The target was exodeoxyribonuclease III from Alphaproteobacteria.

Target sequence: MKVLSWNVNSIRVRKDQLLSVIKKENPDIICLQETKTINDLFPKETLEKKGYFIYVNGVQSYNGVAIISKFEANQISSHKFCNQNDARHIQANFKNFSIHSVYVPAGGDIPDIINNEKFDHKLKFLDEMAKFFKFNKNKINILCGDLNVSPNEDDVWSHKQLQNVVSHTKVEREKLSKIMDKGNFIDTTRMFLSPPDNVFTWWSYRSNNFKKNNRGRRLDHIWVTDHQRVKSINAKIMIETRSLPQPSDHVPISYEFKLG

Starting binder sequence: MLEEFKEELLRIMGPYLSEEEIKAVREVKTLKELEELMVVIMRSAGKDANQEKRAKRNFYMYKLYYRVREAIREEEAR

Folding the sequences together gives this model.
Amino acid sequence: MKVLSWNVNSIRVRKDQLLSVIKKENPDIICLQETKTINDLFPKETLEKKGYFIYVNGVQSYNGVAIISKFEANQISSHKFCNQNDARHIQANFKNFSIHSVYVPAGGDIPDIINNEKFDHKLKFLDEMAKFFKFNKNKINILCGDLNVSPNEDDVWSHKQLQNVVSHTKVEREKLSKIMDKGNFIDTTRMFLSPPDNVFTWWSYRSNNFKKNNRGRRLDHIWVTDHQRVKSINAKIMIETRSLPQPSDHVPISYEFKLG
Amino acid sequence: MLEEFKEELLRIMGPYLSEEEIKAVREVKTLKELEELMVVIMRSAGKDANQEKRAKRNFYMYKLYYRVREAIREEEAR
Repeated sequence: MKVLSWNVNSIRVRKDQLLSVIKKENPDIICLQETKTINDLFPKETLEKKGYFIYVNGVQSYNGVAIISKFEANQISSHKFCNQNDARHIQANFKNFSIHSVYVPAGGDIPDIINNEKFDHKLKFLDEMAKFFKFNKNKINILCGDLNVSPNEDDVWSHKQLQNVVSHTKVEREKLSKIMDKGNFIDTTRMFLSPPDNVFTWWSYRSNNFKKNNRGRRLDHIWVTDHQRVKSINAKIMIETRSLPQPSDHVPISYEFKLG
Repeated sequence: MLEEFKEELLRIMGPYLSEEEIKAVREVKTLKELEELMVVIMRSAGKDANQEKRAKRNFYMYKLYYRVREAIREEEAR
């Protein structure tokens, strides 16, 4: 089974690029973030003709998450993190596992909860994630998303320059680690890609030449419950999509596994 | 501290390491040497039968790796 995660930065703009990625990678399940459309305007028709089930939690013009699956889900739900209805989570329950598409708040520009309400929101969101994803030995969870945190030094182009910048601050990294530990998760990228491998998933549009200076960050993650039935096969980062005409600032990532 | 990290590395990866790799871990004399060897071990190919188990163990070894790097940084700050 192959799961793909992608912050598409508008599905209506990236529909054709998504279809190209699907053709190349043939994923079984796709988790999207920043769909930026209401449910009725999500471009379903072409995907449904290909036999996909489509589950959406969207609002107009910002945020939005989706799960696209070759399999019909037994149950779909969405959690209102921080008691906000802002389209940042959708969950699909299948017979043997659950899939989550999560869009963590970016947190603004200032790493200071007093002077930046967006940063305060991000930290509270991460705290609630630790409670929501608390380990249950009877469940296998696959957590996909733009988690907006680069946890380790090799997850950013410069730890020295970014350690006090939103997405790579100590408090954000510690809260992300707490979610992973309390949920008994494994970072699927780090099972297969080790230092000094390039694991960046995001490059600012403001970067004039991302190939030349490679000033990226790792913001996108697929985590899986550490469970004896899960057999991990591969993980990939599709960096080539960042070079497309009108690309997302994020690239797709994938994880391949078997259930024994 | 160095010996404690070596012991933890062998506990995490030992069943999946060659005798040469185990010997190399035991012969490490500094935290910097351990850091470099851990990168080599995480990147080395395993047998197909062990590839799935080795991939899972590489994640836990990656977590240990950053504890080693933190310890190196603390030594250098003195």

All structures described here, and every gain, loss or absence of change, were computed rather than measured.

## Trial 1: Phe59Asn, Tyr62Glu and Lys63Met

The first swaps lay in binder helix 4. Phe59 had packed against the target's Met180, Ile186, Asp187, Arg190 and Met191, Tyr62 had hydrogen-bonded to its Asn152 and Arg190, and Lys63 had formed a salt bridge with its Asp181. Predicted affinity fell sharply, and the variant could not be placed reliably on the target. Losing two aromatic rings and a charge pair probably stripped the centre of the interface, although their separate costs were unresolved.

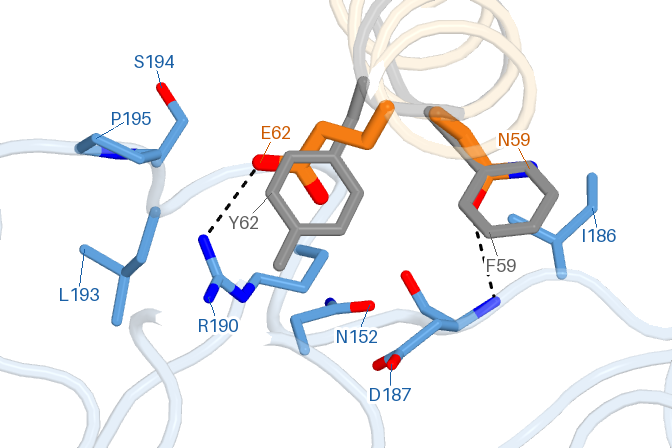
Tyr62Glu and Phe59Asn near target Asn152, Ile186 and Arg190, with old side chains in gray, new ones in orange and target residues in blue. The close-ups each come from a single predicted structure, whose polar contacts are dashed; the description keeps to bonds found in a majority of the models.

## Trial 2: Lys56Glu, Tyr66Phe and Arg69Val

In the same helix, Lys56 had paired with target Asp226, Tyr66 had rested on target Asn152, and Arg69 had bridged target Glu153 and Asp154. The swaps left predicted affinity far lower, with no dependable binding geometry. Reversing one positive charge and removing another plausibly spoiled the match to these acidic patches.

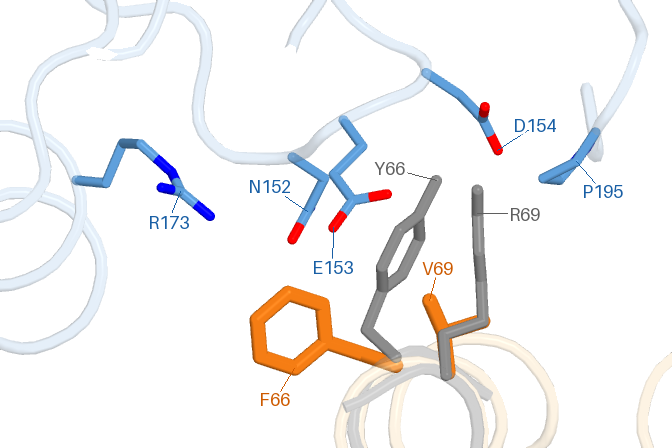
Tyr66Phe and Arg69Val, overlaid on the earlier design's pose, beside target Asn152, Glu153 and Asp154.

## Trial 3: Tyr60Ile

This lone swap in helix 4 replaced a tyrosine that had hydrogen-bonded to target Asp226. Predicted affinity fell steeply. Ile60 made no lasting contact, and the neighbouring binder Phe59 lost touch with target Met180. Isoleucine has neither the reach nor the hydroxyl of tyrosine, which suggested that the bond to Asp226 helped seat the helix.

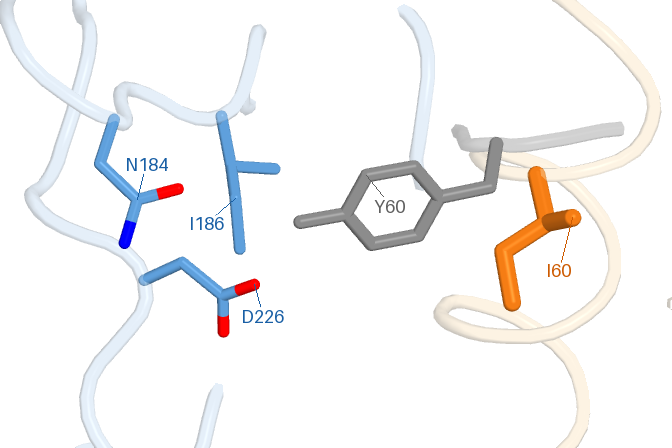
Tyr60Ile with target Asn184, Ile186 and Asp226.

## Trial 4: Arg43Gln, Glu52Asp and Phe59Glu

Arg43, in binder helix 3, had engaged the target loop through the Ser194 backbone, Pro196 and a salt bridge to Asp197. In helix 4, Glu52 had touched target Lys231, and Phe59 had covered the patch around target Ile186. Predicted affinity was lower after the swaps.

Gln43 hydrogen-bonded to the loop but lacked the salt bridge, Asp52 gained a bond to the target Ser232 backbone, and Glu59 no longer reached target Met180. Salt bridges to target Asp181 and Asp226 also disappeared. Placing a carboxylate on a largely nonpolar patch was one likely cost.

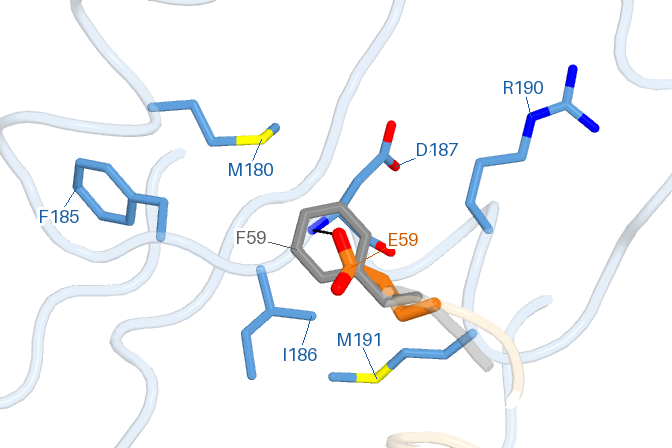
Phe59Glu among target Met180, Ile186, Asp187 and Met191.

## Trial 5: Arg43Asp, Ala55Glu and Tyr65Val

Binder Arg43 had paired with target Asp197, while in helix 4 Ala55 had sat against target Met191 and Phe192, and Tyr65 against target Pro195. A large fall in predicted affinity followed, and no convincing complex emerged. Asp43 may have been repelled by Asp197, and glutamate was probably too large and polar for the alanine's site.

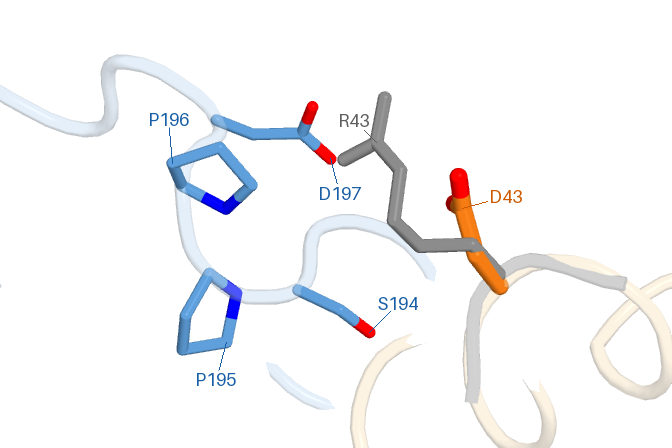
Arg43Asp, superimposed on the earlier design's pose, beside target Ser194 to Asp197.

## Trial 6: Asn58Leu, Tyr62Glu and Tyr66Arg

Within helix 4, Asn58 had only grazed target Arg190 and Met191. Both tyrosines had touched target Asn152, with Tyr62 also reaching target Arg190 and Pro195. Predicted affinity was much lower, and the binder's placement was uncertain. Tyr62Glu had now appeared in two large losses, making it a suspect, though it was never tested alone.

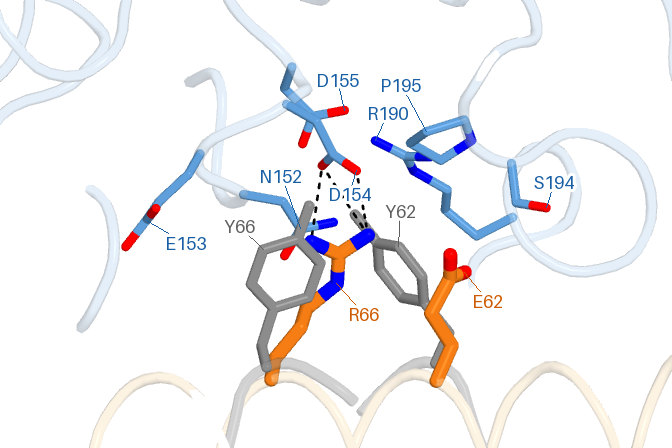
Tyr62Glu and Tyr66Arg near target Asn152, Asp154 and Arg190.

## Trial 7: Arg43Leu, Asn58Ala and Phe59Tyr

These swaps altered the binder's arginine at target Asp197, its loosely engaged asparagine near target Met191, and its phenylalanine on target Met180 and Ile186. Predicted affinity fell a long way. With no trustworthy model of the complex, the lost salt bridge and a hydroxyl forced into a nonpolar site both remained possible causes.

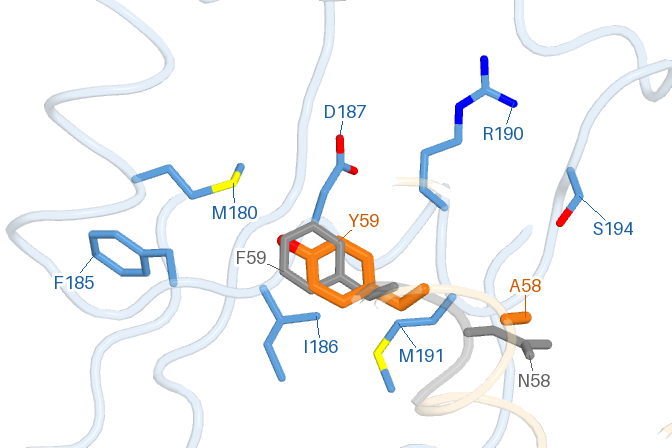
Phe59Tyr and Asn58Ala with target Met180, Ile186, Arg190 and Met191.

## Trial 8: Phe59His

Here only binder Phe59 changed, having spanned the target surface between Met180 and Met191. Predicted affinity fell. His59 retained packing against target Ile186 alone, and binder Tyr62 lost its hydrogen bond to target Asn152. An aromatic ring was apparently not enough, as the site seemed to prefer the size and hydrophobicity of phenylalanine.

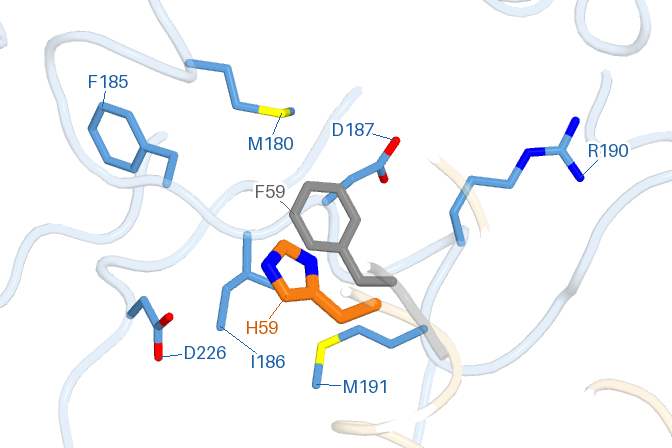
Phe59His beside target Met180, Ile186 and Met191.

## Trial 9: Val40Lys, Asn50Asp and Glu52Asp

Neither Val40 in binder helix 3 nor Asn50 in the following loop had a persistent target contact, whereas Glu52 had leaned on target Lys231. Predicted affinity rose, and this variant replaced the starting sequence as the working design.

Lys40 and Asp50 stayed out of contact. Binder Asp52 and Gln51 gained hydrogen bonds to the target backbone at Ser232 and Ile233, respectively, although Lys56 lost its salt bridge to target Asp226. The shorter aspartate may have fitted this strand better, but its effect was not isolated.

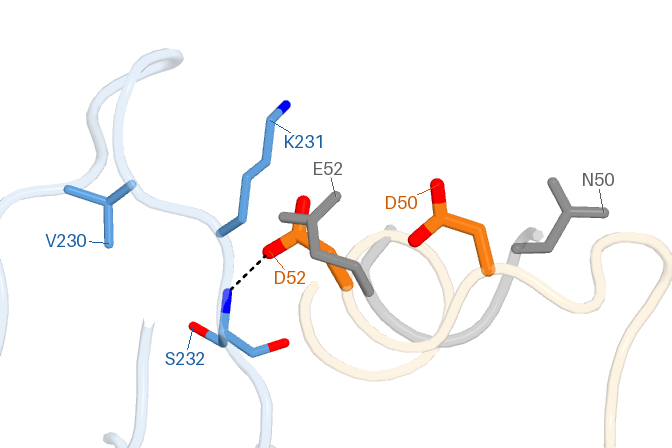
Glu52Asp and Asn50Asp near target Val230, Lys231 and Ser232.

## Trial 10: Ala55Met, Lys56Phe and Asn58Ser

In the new working design, Ala55 lay against target Met191 and Phe192, Lys56 only brushed the region around target Asp226, and Asn58 hydrogen-bonded to target Ser194. The swaps sent predicted affinity far lower. Met55 packed against target Ile186 instead, Phe56 found no stable partner, and Ser58 made only glancing contact. Binder Gln51 also left target Ile233, so the added bulk may have displaced the start of helix 4.

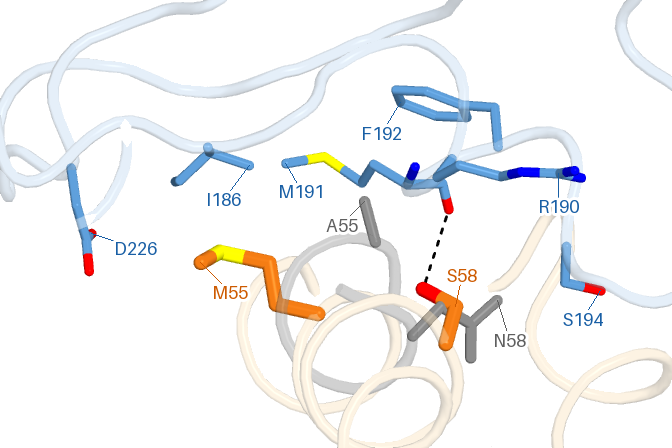
Ala55Met and Asn58Ser with target Ile186, Met191, Phe192 and Ser194.

## Trial 11: Tyr60Asn

Binder Tyr60, still hydrogen-bonded to target Asp226, was exchanged for a small polar residue. Predicted affinity was lower. Asn60 had no steady partner, and the salt bridge from binder Lys63 to target Asp181 was lost. Asparagine can donate a hydrogen bond but, like isoleucine, was probably too short to span the gap.

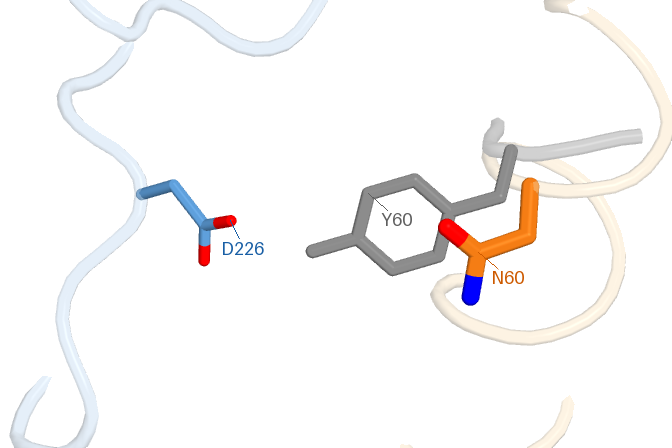
Tyr60Asn and target Asp226.

## Trial 12: Met13Val

Met13 lay in binder helix 1 and had no regular contact with the target. With valine there, predicted affinity was higher, and the swap was carried forward. Val13 was likewise away from the interface, and the contacts offered no explanation for the gain.

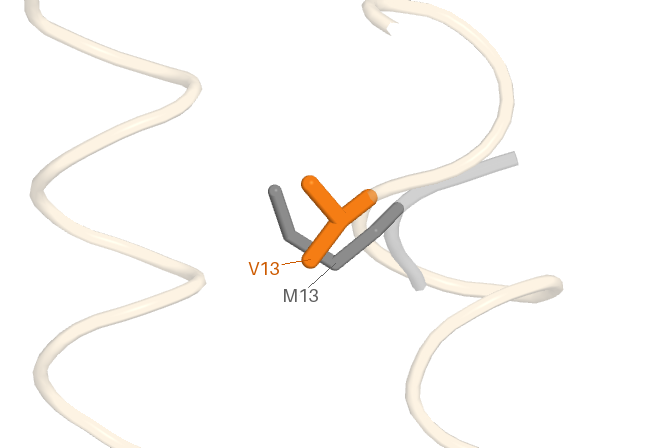
Met13Val, with no target residue near enough to be drawn.

## Trial 13: Ala55Val, Phe59Met and Tyr65Met

All three binder residues had made packing contacts: Ala55 with target Met191 and Phe192, Phe59 with the patch around target Ile186, and Tyr65 with target Pro195. Predicted affinity fell heavily, and the complex had no well-defined arrangement. Since the replacements were all nonpolar, shape probably mattered as well as hydrophobicity.

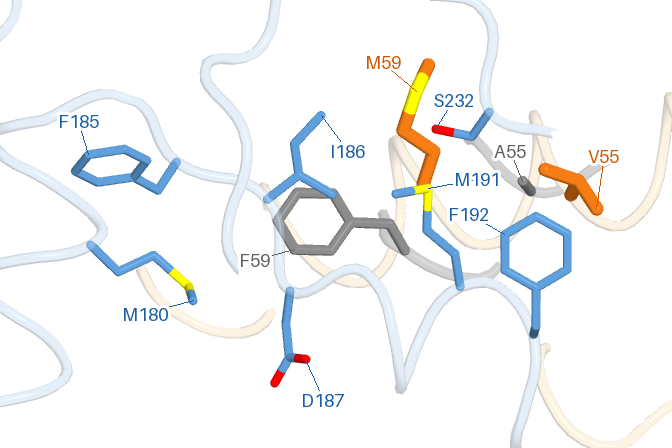
Phe59Met and Ala55Val near target Met180, Ile186, Met191 and Phe192.

## Trial 14: Ala55Thr

This swap enlarged the binder side chain resting on target Met191 and Phe192. The result was lower predicted affinity. Thr55 kept both contacts, and salt bridges formed elsewhere to target Lys231 and Asp226, but hydrogen bonds to target Ser232 and Ser194 were lost. A branched, polar residue may have nudged the helix in a space better suited to a methyl group.

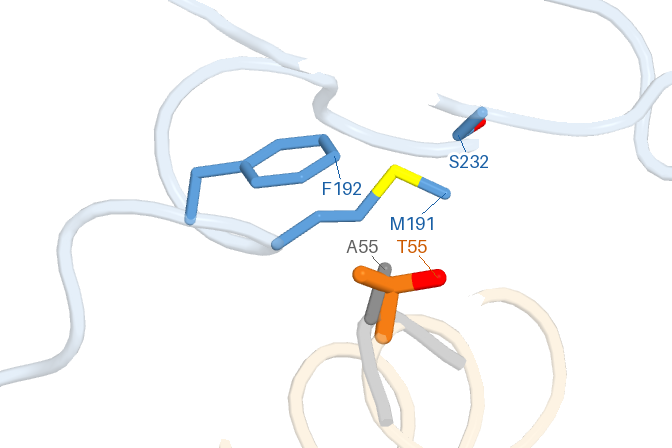
Ala55Thr with target Met191, Phe192 and Ser232.

## Trial 15: Arg69Trp

Late in helix 4, Arg69 had formed salt bridges with target Glu153 and Asp154. Predicted affinity fell when tryptophan took its place. Trp69 packed against the same acidic pair but could not balance their charge, suggesting that electrostatic pairing mattered more here than covered surface.

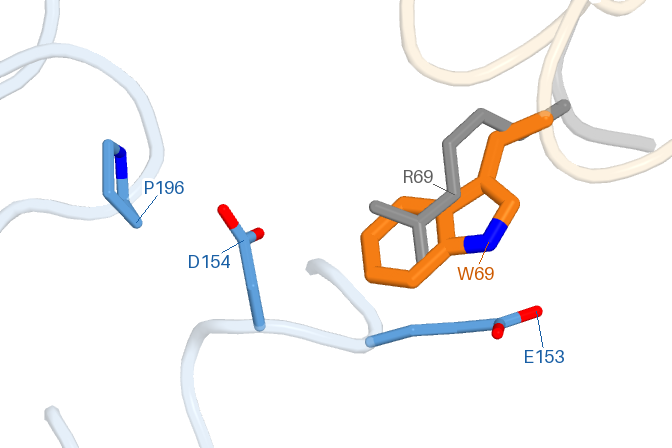
Arg69Trp beside target Glu153 and Asp154.

## Trial 16: Gln51Val, Lys56Arg and Tyr66Glu

In helix 4 of the working design, Gln51 now only skimmed target Ser232 and Ile233, and Lys56 lay loosely by target Asp226. Tyr66 packed against target Asn152, Asp154 and Pro195 and hydrogen-bonded to Asp154. Predicted affinity rose, and all three swaps were kept.

Val51 packed against target Phe192 and Ile233. Arg56 formed a salt bridge with target Asp226 and bonded to the target backbone at His227 and Val230, a network suited to its broad guanidinium group. Glu66 bonded to the target Glu153 backbone but sat near the like charge of Asp154. Gains at positions 51 and 56 may have outweighed that repulsion, although no swap was tested separately.

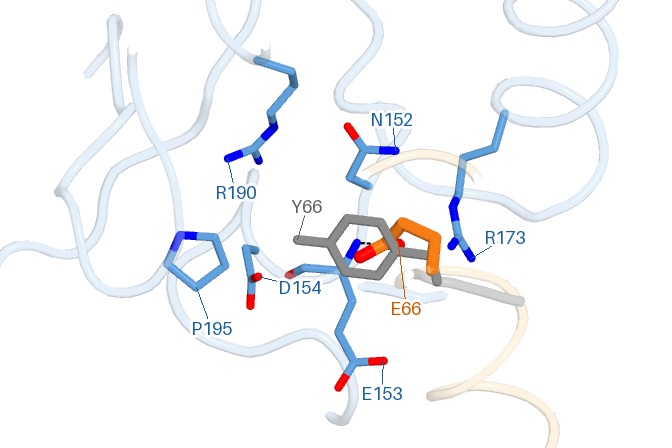
Tyr66Glu near target Asn152, Glu153, Asp154 and Pro195.

## Trial 17: Val39Ile, Ala45Pro and Glu66Tyr

Val39 in binder helix 3 had touched target Pro195, Ala45 in the binder loop had no steady partner, and Glu66 had lain along target Asn152 to Asp154. Predicted affinity was essentially unchanged, and the swaps were not adopted. Ile39 contacted target Pro196, and Tyr66 regained its bond to target Asp154, while binder Arg43 lost hydrogen bonds to target Ser194 and Pro195. These changes may have cancelled, and glutamate did not appear essential at position 66.

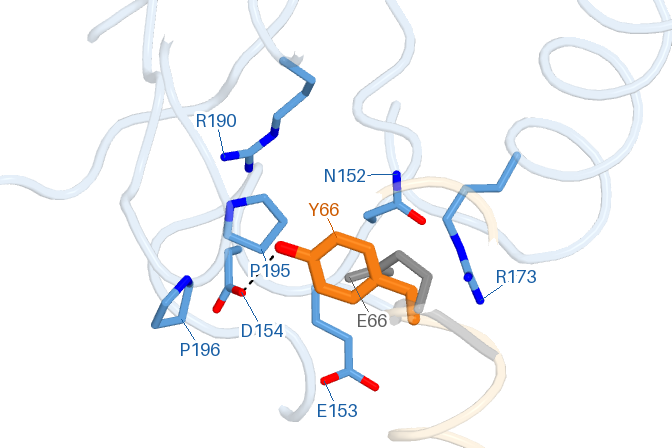
Glu66Tyr with target Asn152, Glu153, Asp154 and Pro195.

## The final design

The best design came from trial 16, and its predicted affinity was far higher than that of the starting binder. It carried Met13Val, Val40Lys, Asn50Asp, Gln51Val, Glu52Asp, Lys56Arg and Tyr66Glu, and its interface was modelled with confidence.

Final binder sequence: MLEEFKEELLRIVGPYLSEEEIKAVREVKTLKELEELMVKIMRSAGKDADVDKRARRNFYMYKLYERVREAIREEEAR

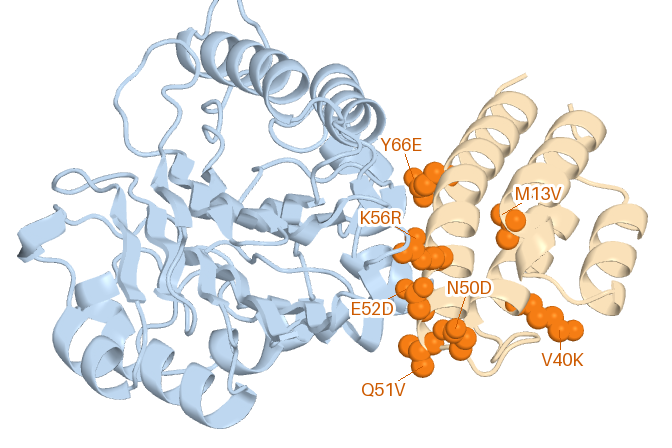
The final complex, with the target in pale blue, the binder in pale orange and side chains that differ from the start as orange spheres.

The predictions favored an interface carried by binder helix 4. Single swaps supported a small alanine at 55 against target Met191 and Phe192, phenylalanine at 59 on target Met180 and Ile186, a long hydrogen-bond donor such as tyrosine at 60 for target Asp226, and a positive charge at 69 for target Glu153 and Asp154.

Combined swaps gave less direct support to nonpolar Val51 and short, acidic Asp52 along the target strand, Tyr62 and Tyr65 beside target Pro195, and Arg43, Arg56 and Lys63 opposite target Asp197, Asp226 and Asp181, respectively. Binder position 66 accepted either glutamate or tyrosine. The predictions disfavored added bulk at 55, polar or charged residues at 59, shorter side chains at 60, and the loss of positive charges facing the target's acidic residues.